Side-chain edits in a minibinder against an IrrE N-terminal-like domain

The starting design is a 94-residue minibinder that rests three helices on a largely helical surface of its target, an IrrE N-terminal-like domain-containing protein from Eubacteriales. All structures and binding effects here are computed, and only experiment could confirm them.

Target sequence: MKIEETVNILGTDYNISVNTKPLERDADGLCIPYSKQLLICPVAHIADEIETTEGKEKAFKETVRHEVIHAFFMESGLPELSNNESVVNWLAIQFPKMQKTFEELGVEE

Starting design: SEEAKEEKKEIARLILKIGDRLVKYATKENQMALYFLLFGPGNLILFALEDDSEEAIEKAMEKNAKKLKEIKEKGGDLSEFVEYHKEAAKKVLQ

In silico complex, binder last:
């Protein structure tokens, strides 16, 4: 992912950027819907206990999905689900398996 | 655990609270995104919160996706998928 870019989420443009601001709140990422911003910590700062480059990269991608999912819920008029971290975490973690299952069953569209 | 059971009930209440709203605001352009978004809370209340092993998650995911396939093949839409999850949510809260 680039250091900063625009992503369209259900018709609304969000700015997604890599920076260390989430660390100020003890987080790997932040979704700020009022300003349409997604902030993700650099790979090097994500999950300090993970020692492998591959593990950190997976955690980074999962964090990106986590913040994007928050934004999808907000843009869908579902703030109650956006505020439920168990739901958002589950989706962020399981998305690769979910995508694979949908493709195998032909329901990705 | 008792924490998982209470979290399951919280998610079930959310599904009942938002289900009709989700159907009301669905469009052809956003409907697939809403299917994916509902898939998370749906799997958590149906299958995943009380058994989070890899095998249980994969089986639950397949069952929920097969339900979606069944609905789409019959010409159904998001409202039928929402009703499926609302019925599950009611059972969780009984």
């Amino acid at each position: 992912m680039k250091i900063e870019e625009t992503v369209n989420i259900l018709g609304t443009d969000y700015n997604i950027s890599v920076n260390t601001k989430p660390l100020e709140r003890d987080a790997d990422g932040l979704c700020i819907p009022y300003s349409k911003q997604l902030l993700i910590c650099p790979v090097a700062h994500i999950a300090d206990e993970i020692e492998t480059t591959e593990g950190k990269e997976k955690a980074f991608k999962e964090t990106v999905r986590h913040e994007v999912i928050h934004a999808f819920f907000m843009e869908s008029g579902l703030p109650e689900l956006s505020n439920n971290e168990s739901v958002v975490n589950w989706l962020a973690i399981q998305f690769p398996k979910m995508q694979k299952t949908f493709e195998e069953l032909g329901v990705e569209e | 655990s008792e924490e998982a059971k209470e979290e399951k009930k919280e998610i079930a209440r959310l599904i009942l609270k938002i289900g009709d709203r989700l159907v009301k605001y669905a469009t052809k352009e956003n409907q697939m995104a809403l299917y994916f978004l509902l898939f998370g809370p749906g799997n958590l209340i149906l299958f995943a919160l009380e058994d989070d092993s890899e095998e249980a998650i994969e089986k639950a995911m397949e069952k929920n996706a097969k339900k979606l396939k069944e609905i789409k093949e019959k010409g159904g839409d998001l409202s039928e998928f929402v009703e499926y999850h609302k019925e599950a949510a009611k059972k969780v809260l009984q």

The binder's first helix lies along target Leu78, Glu80 and Leu81. Its second covers a hydrophobic surface that includes target Phe72, Phe73, Trp90, Met98 and Phe102, and its third runs past target Lys97 to the end of that chain. Each variant is made from the best design so far, the incumbent, and compared with it.

Leucine in place of binder Lys72 is expected to hurt greatly. The lysine, on the third helix, lies against target Val107 and hydrogen-bonds to the backbone of Glu109. A leucine side chain cannot donate that bond, which may be the reason, although the variant yields no reliable bound structure to inspect.

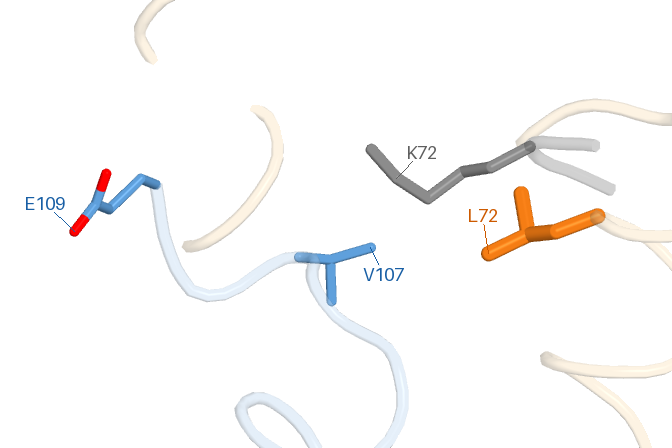
Leucine (orange) in place of binder Lys72 (gray), with target Val107 and Glu109 in blue. The close-ups each come from a single predicted structure, whose polar contacts are dashed; the text follows the consensus of the predictions, so the two can differ.

Aspartate in place of binder Asn30, together with leucine in place of Lys72, is expected to hurt. On the second helix, aspartate settles against target Leu10, which asparagine only grazes, while Leu72 keeps neither of the lysine's contacts. Binder Met32 also leaves target Phe102. The contacts do not explain why the pair costs less than leucine alone.

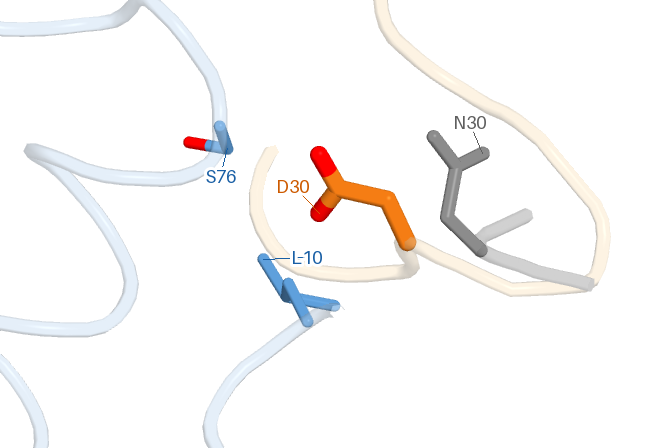
Aspartate in place of binder Asn30, with target Leu10 and Ser76.

Methionine in place of binder Leu44, together with lysine in place of Ile57, is expected to help. Met44, on the second helix, keeps the leucine's contacts with target Val87 and Trp90 and also reaches Ser86, while binder Phe39 gains contact with the same tryptophan. On the third helix, Lys57 gives up the isoleucine's contact with target Gln94. The longer, more flexible methionine may fit this surface better, but neither edit is tested alone. Both pass into the new incumbent.

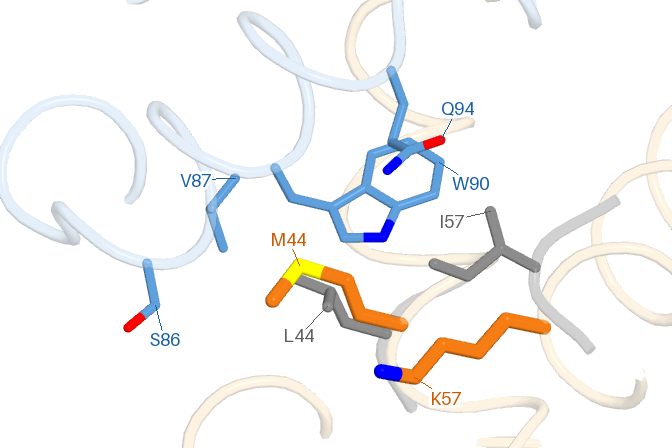
Methionine and lysine in place of binder Leu44 and Ile57, with target Ser86, Val87, Trp90 and Gln94.

With glutamate in place of binder Met61, binding is expected to be badly hurt. This third-helix methionine spans target Trp90, Gln94, Lys97 and Met98. Glutamate still meets the tryptophan and forms a salt bridge with the lysine, but loses the remaining packing. The charge pair apparently cannot repay the loss of broad nonpolar contact.

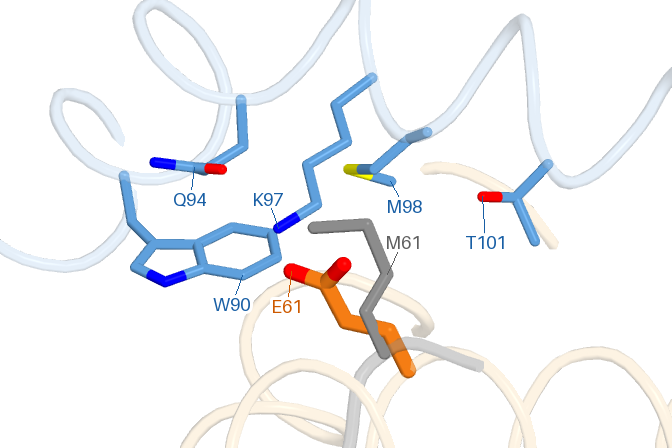
Glutamate in place of binder Met61, with target Trp90, Gln94, Lys97 and Met98.

Aspartate in place of binder Asn30, on its own, is expected to hurt severely. The asparagine only brushes target Leu10, and the variant cannot be placed on the target with confidence, so contacts offer no explanation. Added negative charge may be unwelcome on this acidic target.

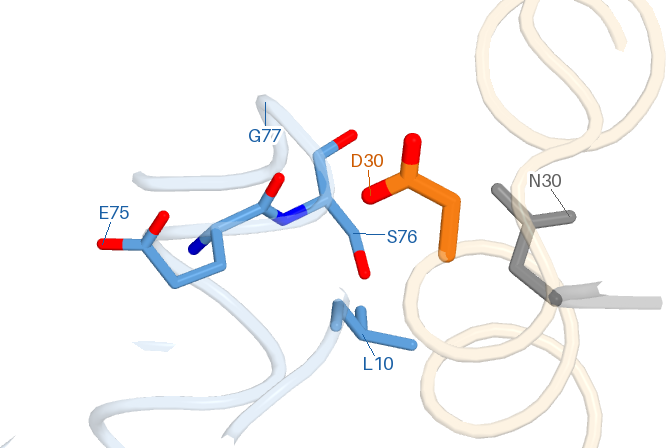
Aspartate in place of binder Asn30, laid onto the earlier design's pose, with target Leu10, Glu75, Ser76 and Gly77.

Phenylalanine in place of binder Tyr25 is expected to help. On the first helix, tyrosine lies against target Ser76 and Gly77, whereas phenylalanine meets only the serine. No gained contact accounts for the benefit; possibly the tyrosine's hydroxyl is partly shielded from water without a compensating hydrogen bond. Phe25 joins Met44 and Lys57 in the incumbent.

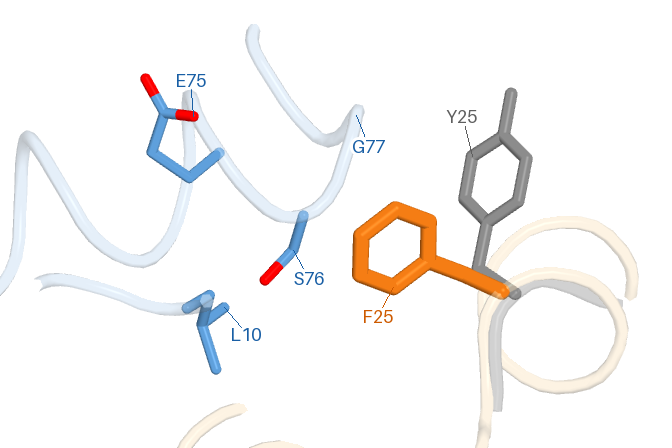
Phenylalanine in place of binder Tyr25, with target Leu10, Glu75, Ser76 and Gly77.

Combining lysine in place of binder Arg21 with aspartate in place of Asn30 is expected to hurt greatly. The lysine, on the first helix, preserves arginine's hydrogen bond to the backbone of target Gly77 and its salt bridge with Glu80. It also touches target Leu78, though binder Leu22 loses that contact. Asp30 has no stable partner. Since aspartate alone is already costly, the lysine's own effect remains unknown.

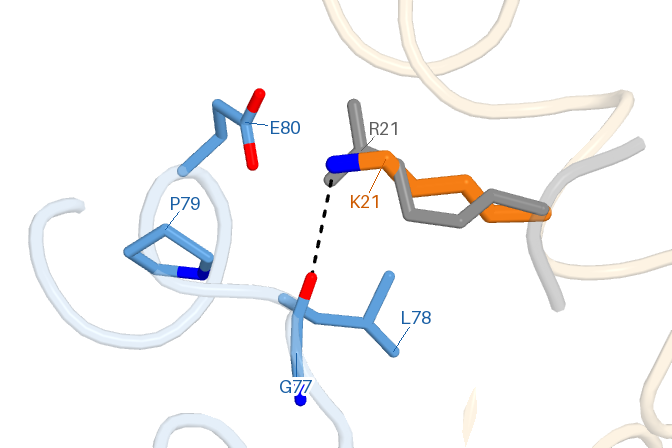
Lysine in place of binder Arg21, with target Gly77, Leu78, Pro79 and Glu80.

Aspartate in place of binder Asn30, now as a single edit alongside Phe25, is again expected to hurt severely. Here it rests against target Leu10, but binder Leu14, Met32 and Phe36 lose contact with target Asn84, Phe102 and Met98, respectively. Although binder Lys69 gains a hydrogen bond to the backbone of target Leu105, the pattern suggests a poorer overall seating.

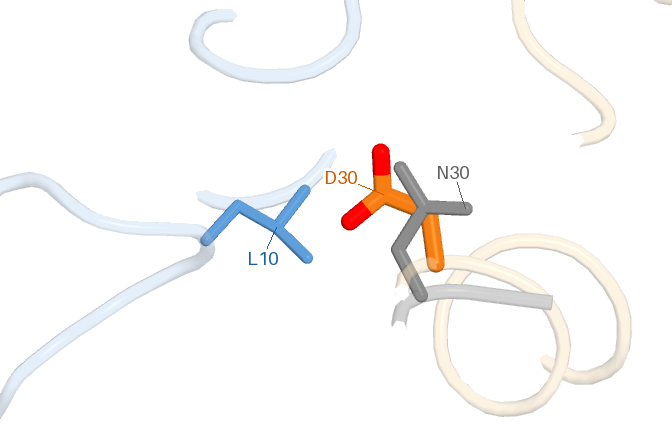
Aspartate in place of binder Asn30, with target Leu10.

Asparagine in place of binder Met61 is expected to hurt. It retains contact with target Met98 and hydrogen-bonds to Thr101, but no longer reaches Trp90, Gln94 or Lys97. As with glutamate, a new polar interaction seems a poor exchange for the methionine's packing along this helix.

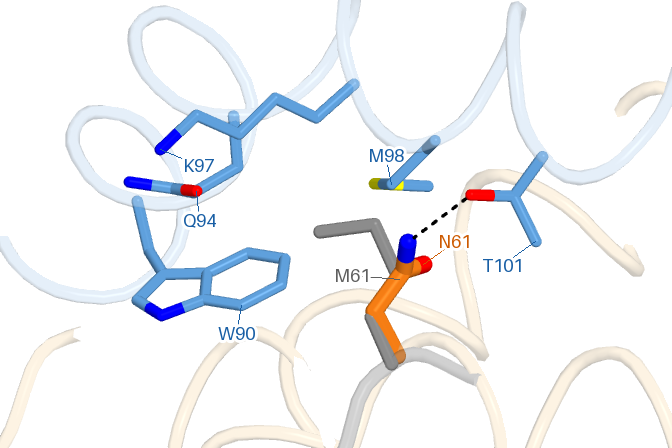
Asparagine in place of binder Met61, with target Trp90, Gln94, Lys97, Met98 and Thr101.

Tyrosine in place of binder Phe25 and proline in place of Met44 are together expected to hurt a great deal. No dependable pose shows what becomes of the ring's contact with target Ser76, or of the methionine's with Ser86, Val87 and Trp90. Restoring tyrosine undoes an earlier gain, and proline, lacking a backbone amide hydrogen, probably adds to the damage by distorting the second helix.

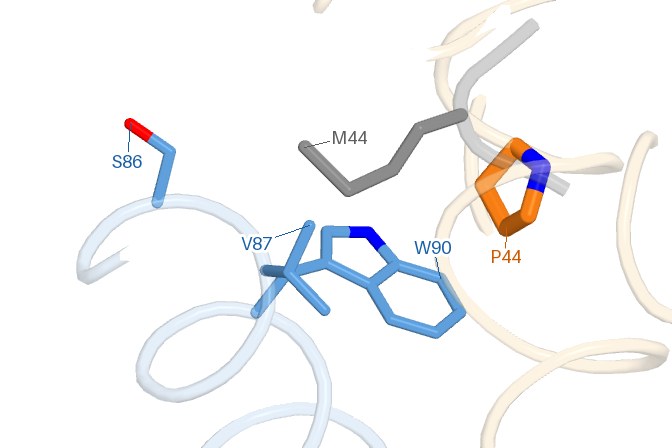
Proline in place of binder Met44, with target Ser86, Val87 and Trp90.

Putting aspartate in place of binder Phe36 is expected to hurt greatly. In the incumbent, this second-helix ring nestles among target Phe95, Met98 and Phe102. The variant's placement is uncertain, but a short, charged side chain would presumably leave that hydrophobic patch unfilled and be costly to bury.

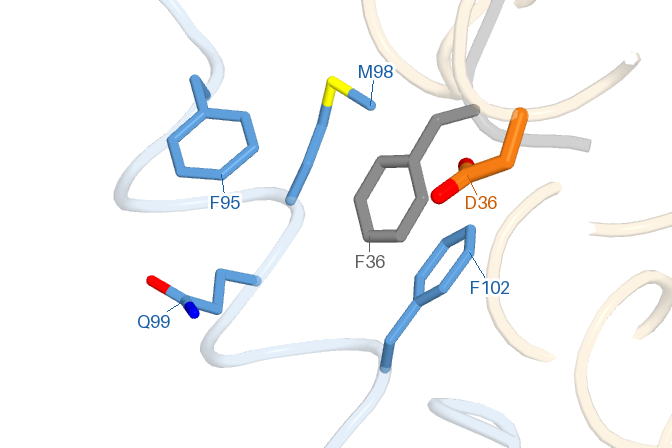
Aspartate in place of binder Phe36, laid onto the earlier design's pose, with target Phe95, Met98 and Phe102.

With tyrosine in place of binder Ala65, the edit is expected to hurt substantially. Alanine, on the third helix, sits against target Phe102, and tyrosine extends that contact to Thr101 and Leu105. Elsewhere, however, binder Leu14, Lys17 and Phe39 lose packing against target Asn84, Glu80 and Trp90, respectively. The bulky ring may prop the binder away from a surface that alanine lets it approach closely.

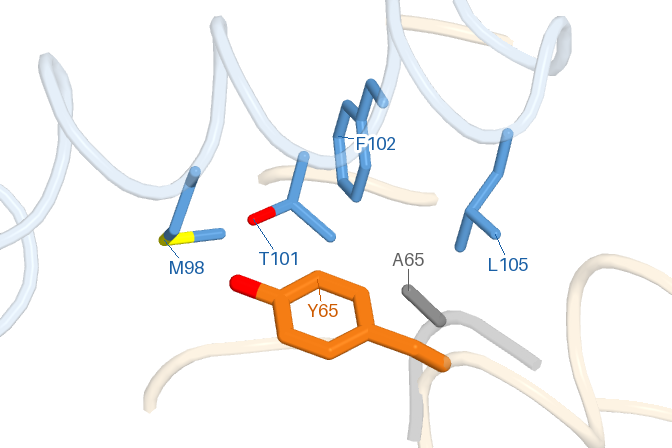
Tyrosine in place of binder Ala65, with target Met98, Thr101, Phe102 and Leu105.

Asparagine in place of binder Glu10, paired with tryptophan in place of Leu22, is expected to hurt severely. Both lie on the first helix. Asparagine lacks the glutamate's glancing contact with target Asn84, while tryptophan keeps the leucine's contact with target Leu78 and adds Leu81. Binder Lys17 loses both its packing and its salt bridge with target Glu80. The large indole may displace the helix, though the two edits cannot be separated.

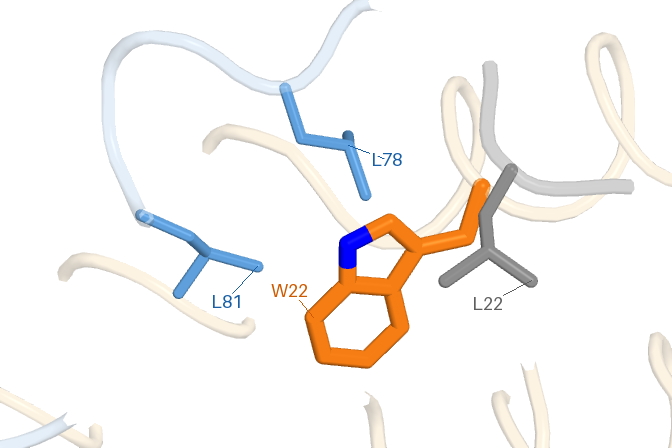
Tryptophan in place of binder Leu22, with target Leu78 and Leu81.

Tyrosine in place of binder Phe25, with leucine in place of Met61, is expected to hurt. Tyrosine regains contact with target Gly77. Leucine keeps target Lys97 and Met98 and adds Thr101, but gives up Trp90 and Gln94. Its shorter reach may matter, yet the return to tyrosine could explain the outcome by itself.

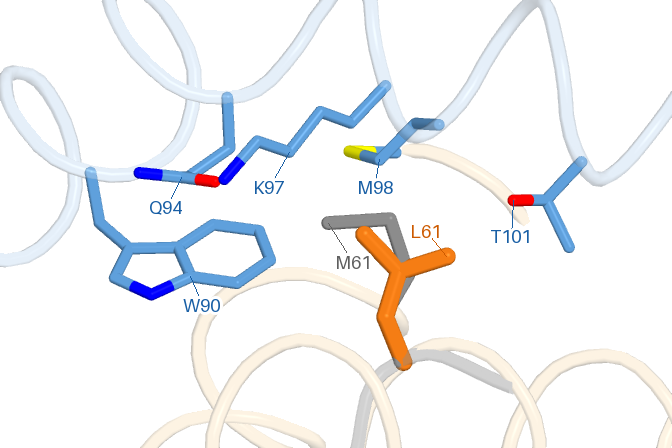
Leucine in place of binder Met61, with target Trp90, Gln94, Lys97, Met98 and Thr101.

Together, isoleucine in place of binder Phe25 and phenylalanine in place of Ala33 are expected to hurt greatly. Isoleucine touches target Leu78 as well as Ser76, and the new second-helix ring meets target Phe73 as well as Phe72. Meanwhile, binder Ile11 and Leu14 lose target Val87 and Asn84, and binder Arg21 loses its hydrogen bond to target Gly77. Local gains appear to unseat the first helix, though either edit could be responsible.

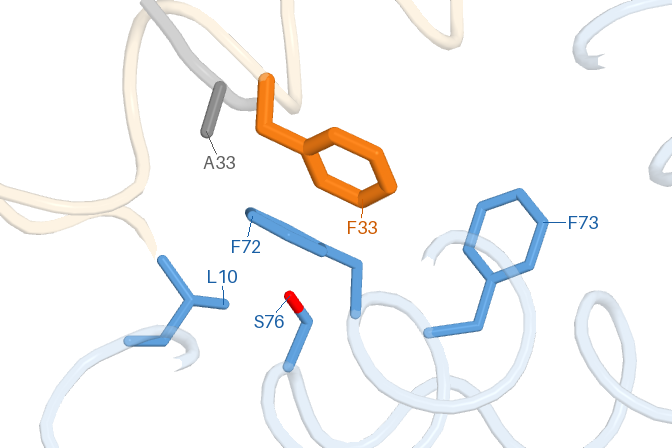
Phenylalanine in place of binder Ala33, with target Leu10, Phe72, Phe73 and Ser76.

Isoleucine in place of binder Leu37 is expected to hurt markedly. Leucine, on the second helix, touches both target Phe72 and Phe73, whereas isoleucine retains only Phe73. A new contact between binder Arg21 and target Leu78 does not compensate. The two side chains are isomers, so shape is the likely cause: branching nearer the backbone seems to fit these rings less well.

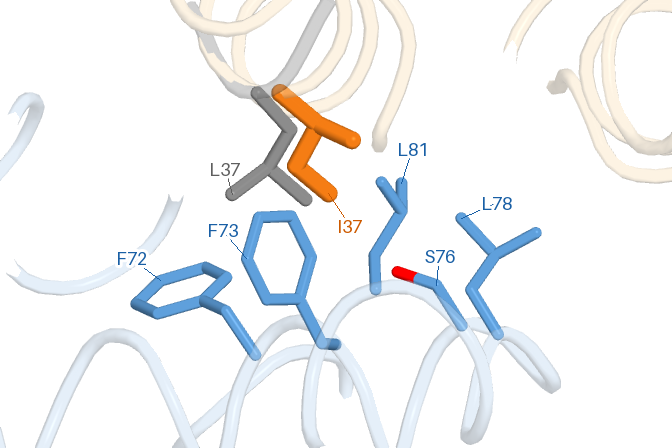
Isoleucine in place of binder Leu37, with target Phe72, Phe73, Ser76, Leu78 and Leu81.

The best design overall carries phenylalanine in place of Tyr25, methionine in place of Leu44 and lysine in place of Ile57. Together these edits are expected to help greatly relative to the start, and the interface is predicted with confidence.

Final design: SEEAKEEKKEIARLILKIGDRLVKFATKENQMALYFLLFGPGNMILFALEDDSEEAKEKAMEKNAKKLKEIKEKGGDLSEFVEYHKEAAKKVLQ

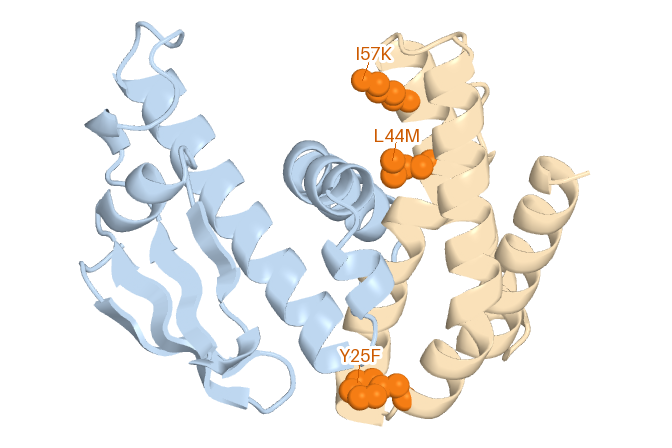
The final complex, with the target pale blue, the binder pale orange and the side chains that differ from the start as orange spheres.

The predictions favor a binder with a closely fitted hydrophobic center: an aromatic ring at position 36 against target Phe95, Met98 and Phe102, leucine at 37 against target Phe72 and Phe73, and methionine at 61 reaching from target Trp90 to Met98. They also favor phenylalanine at 25 beside target Ser76 and, in company with Lys57, methionine at 44 over target Val87 and Trp90. Polar contacts frame this center, with binder Lys17 and Arg21 pairing with target Glu80, binder Glu54 and Glu58 with target Lys97, and binder Lys72 with the backbone of target Glu109.

The same predictions argue against aspartate at binder positions 30 and 36, glutamate or asparagine at 61, isoleucine at 37, leucine at 72 and a bulky ring at 65. Proline at 44 and large rings at 22 or 33 are also suspect, though tested only with other edits. Throughout, extra contact at one position appears to matter less than keeping all three helices seated.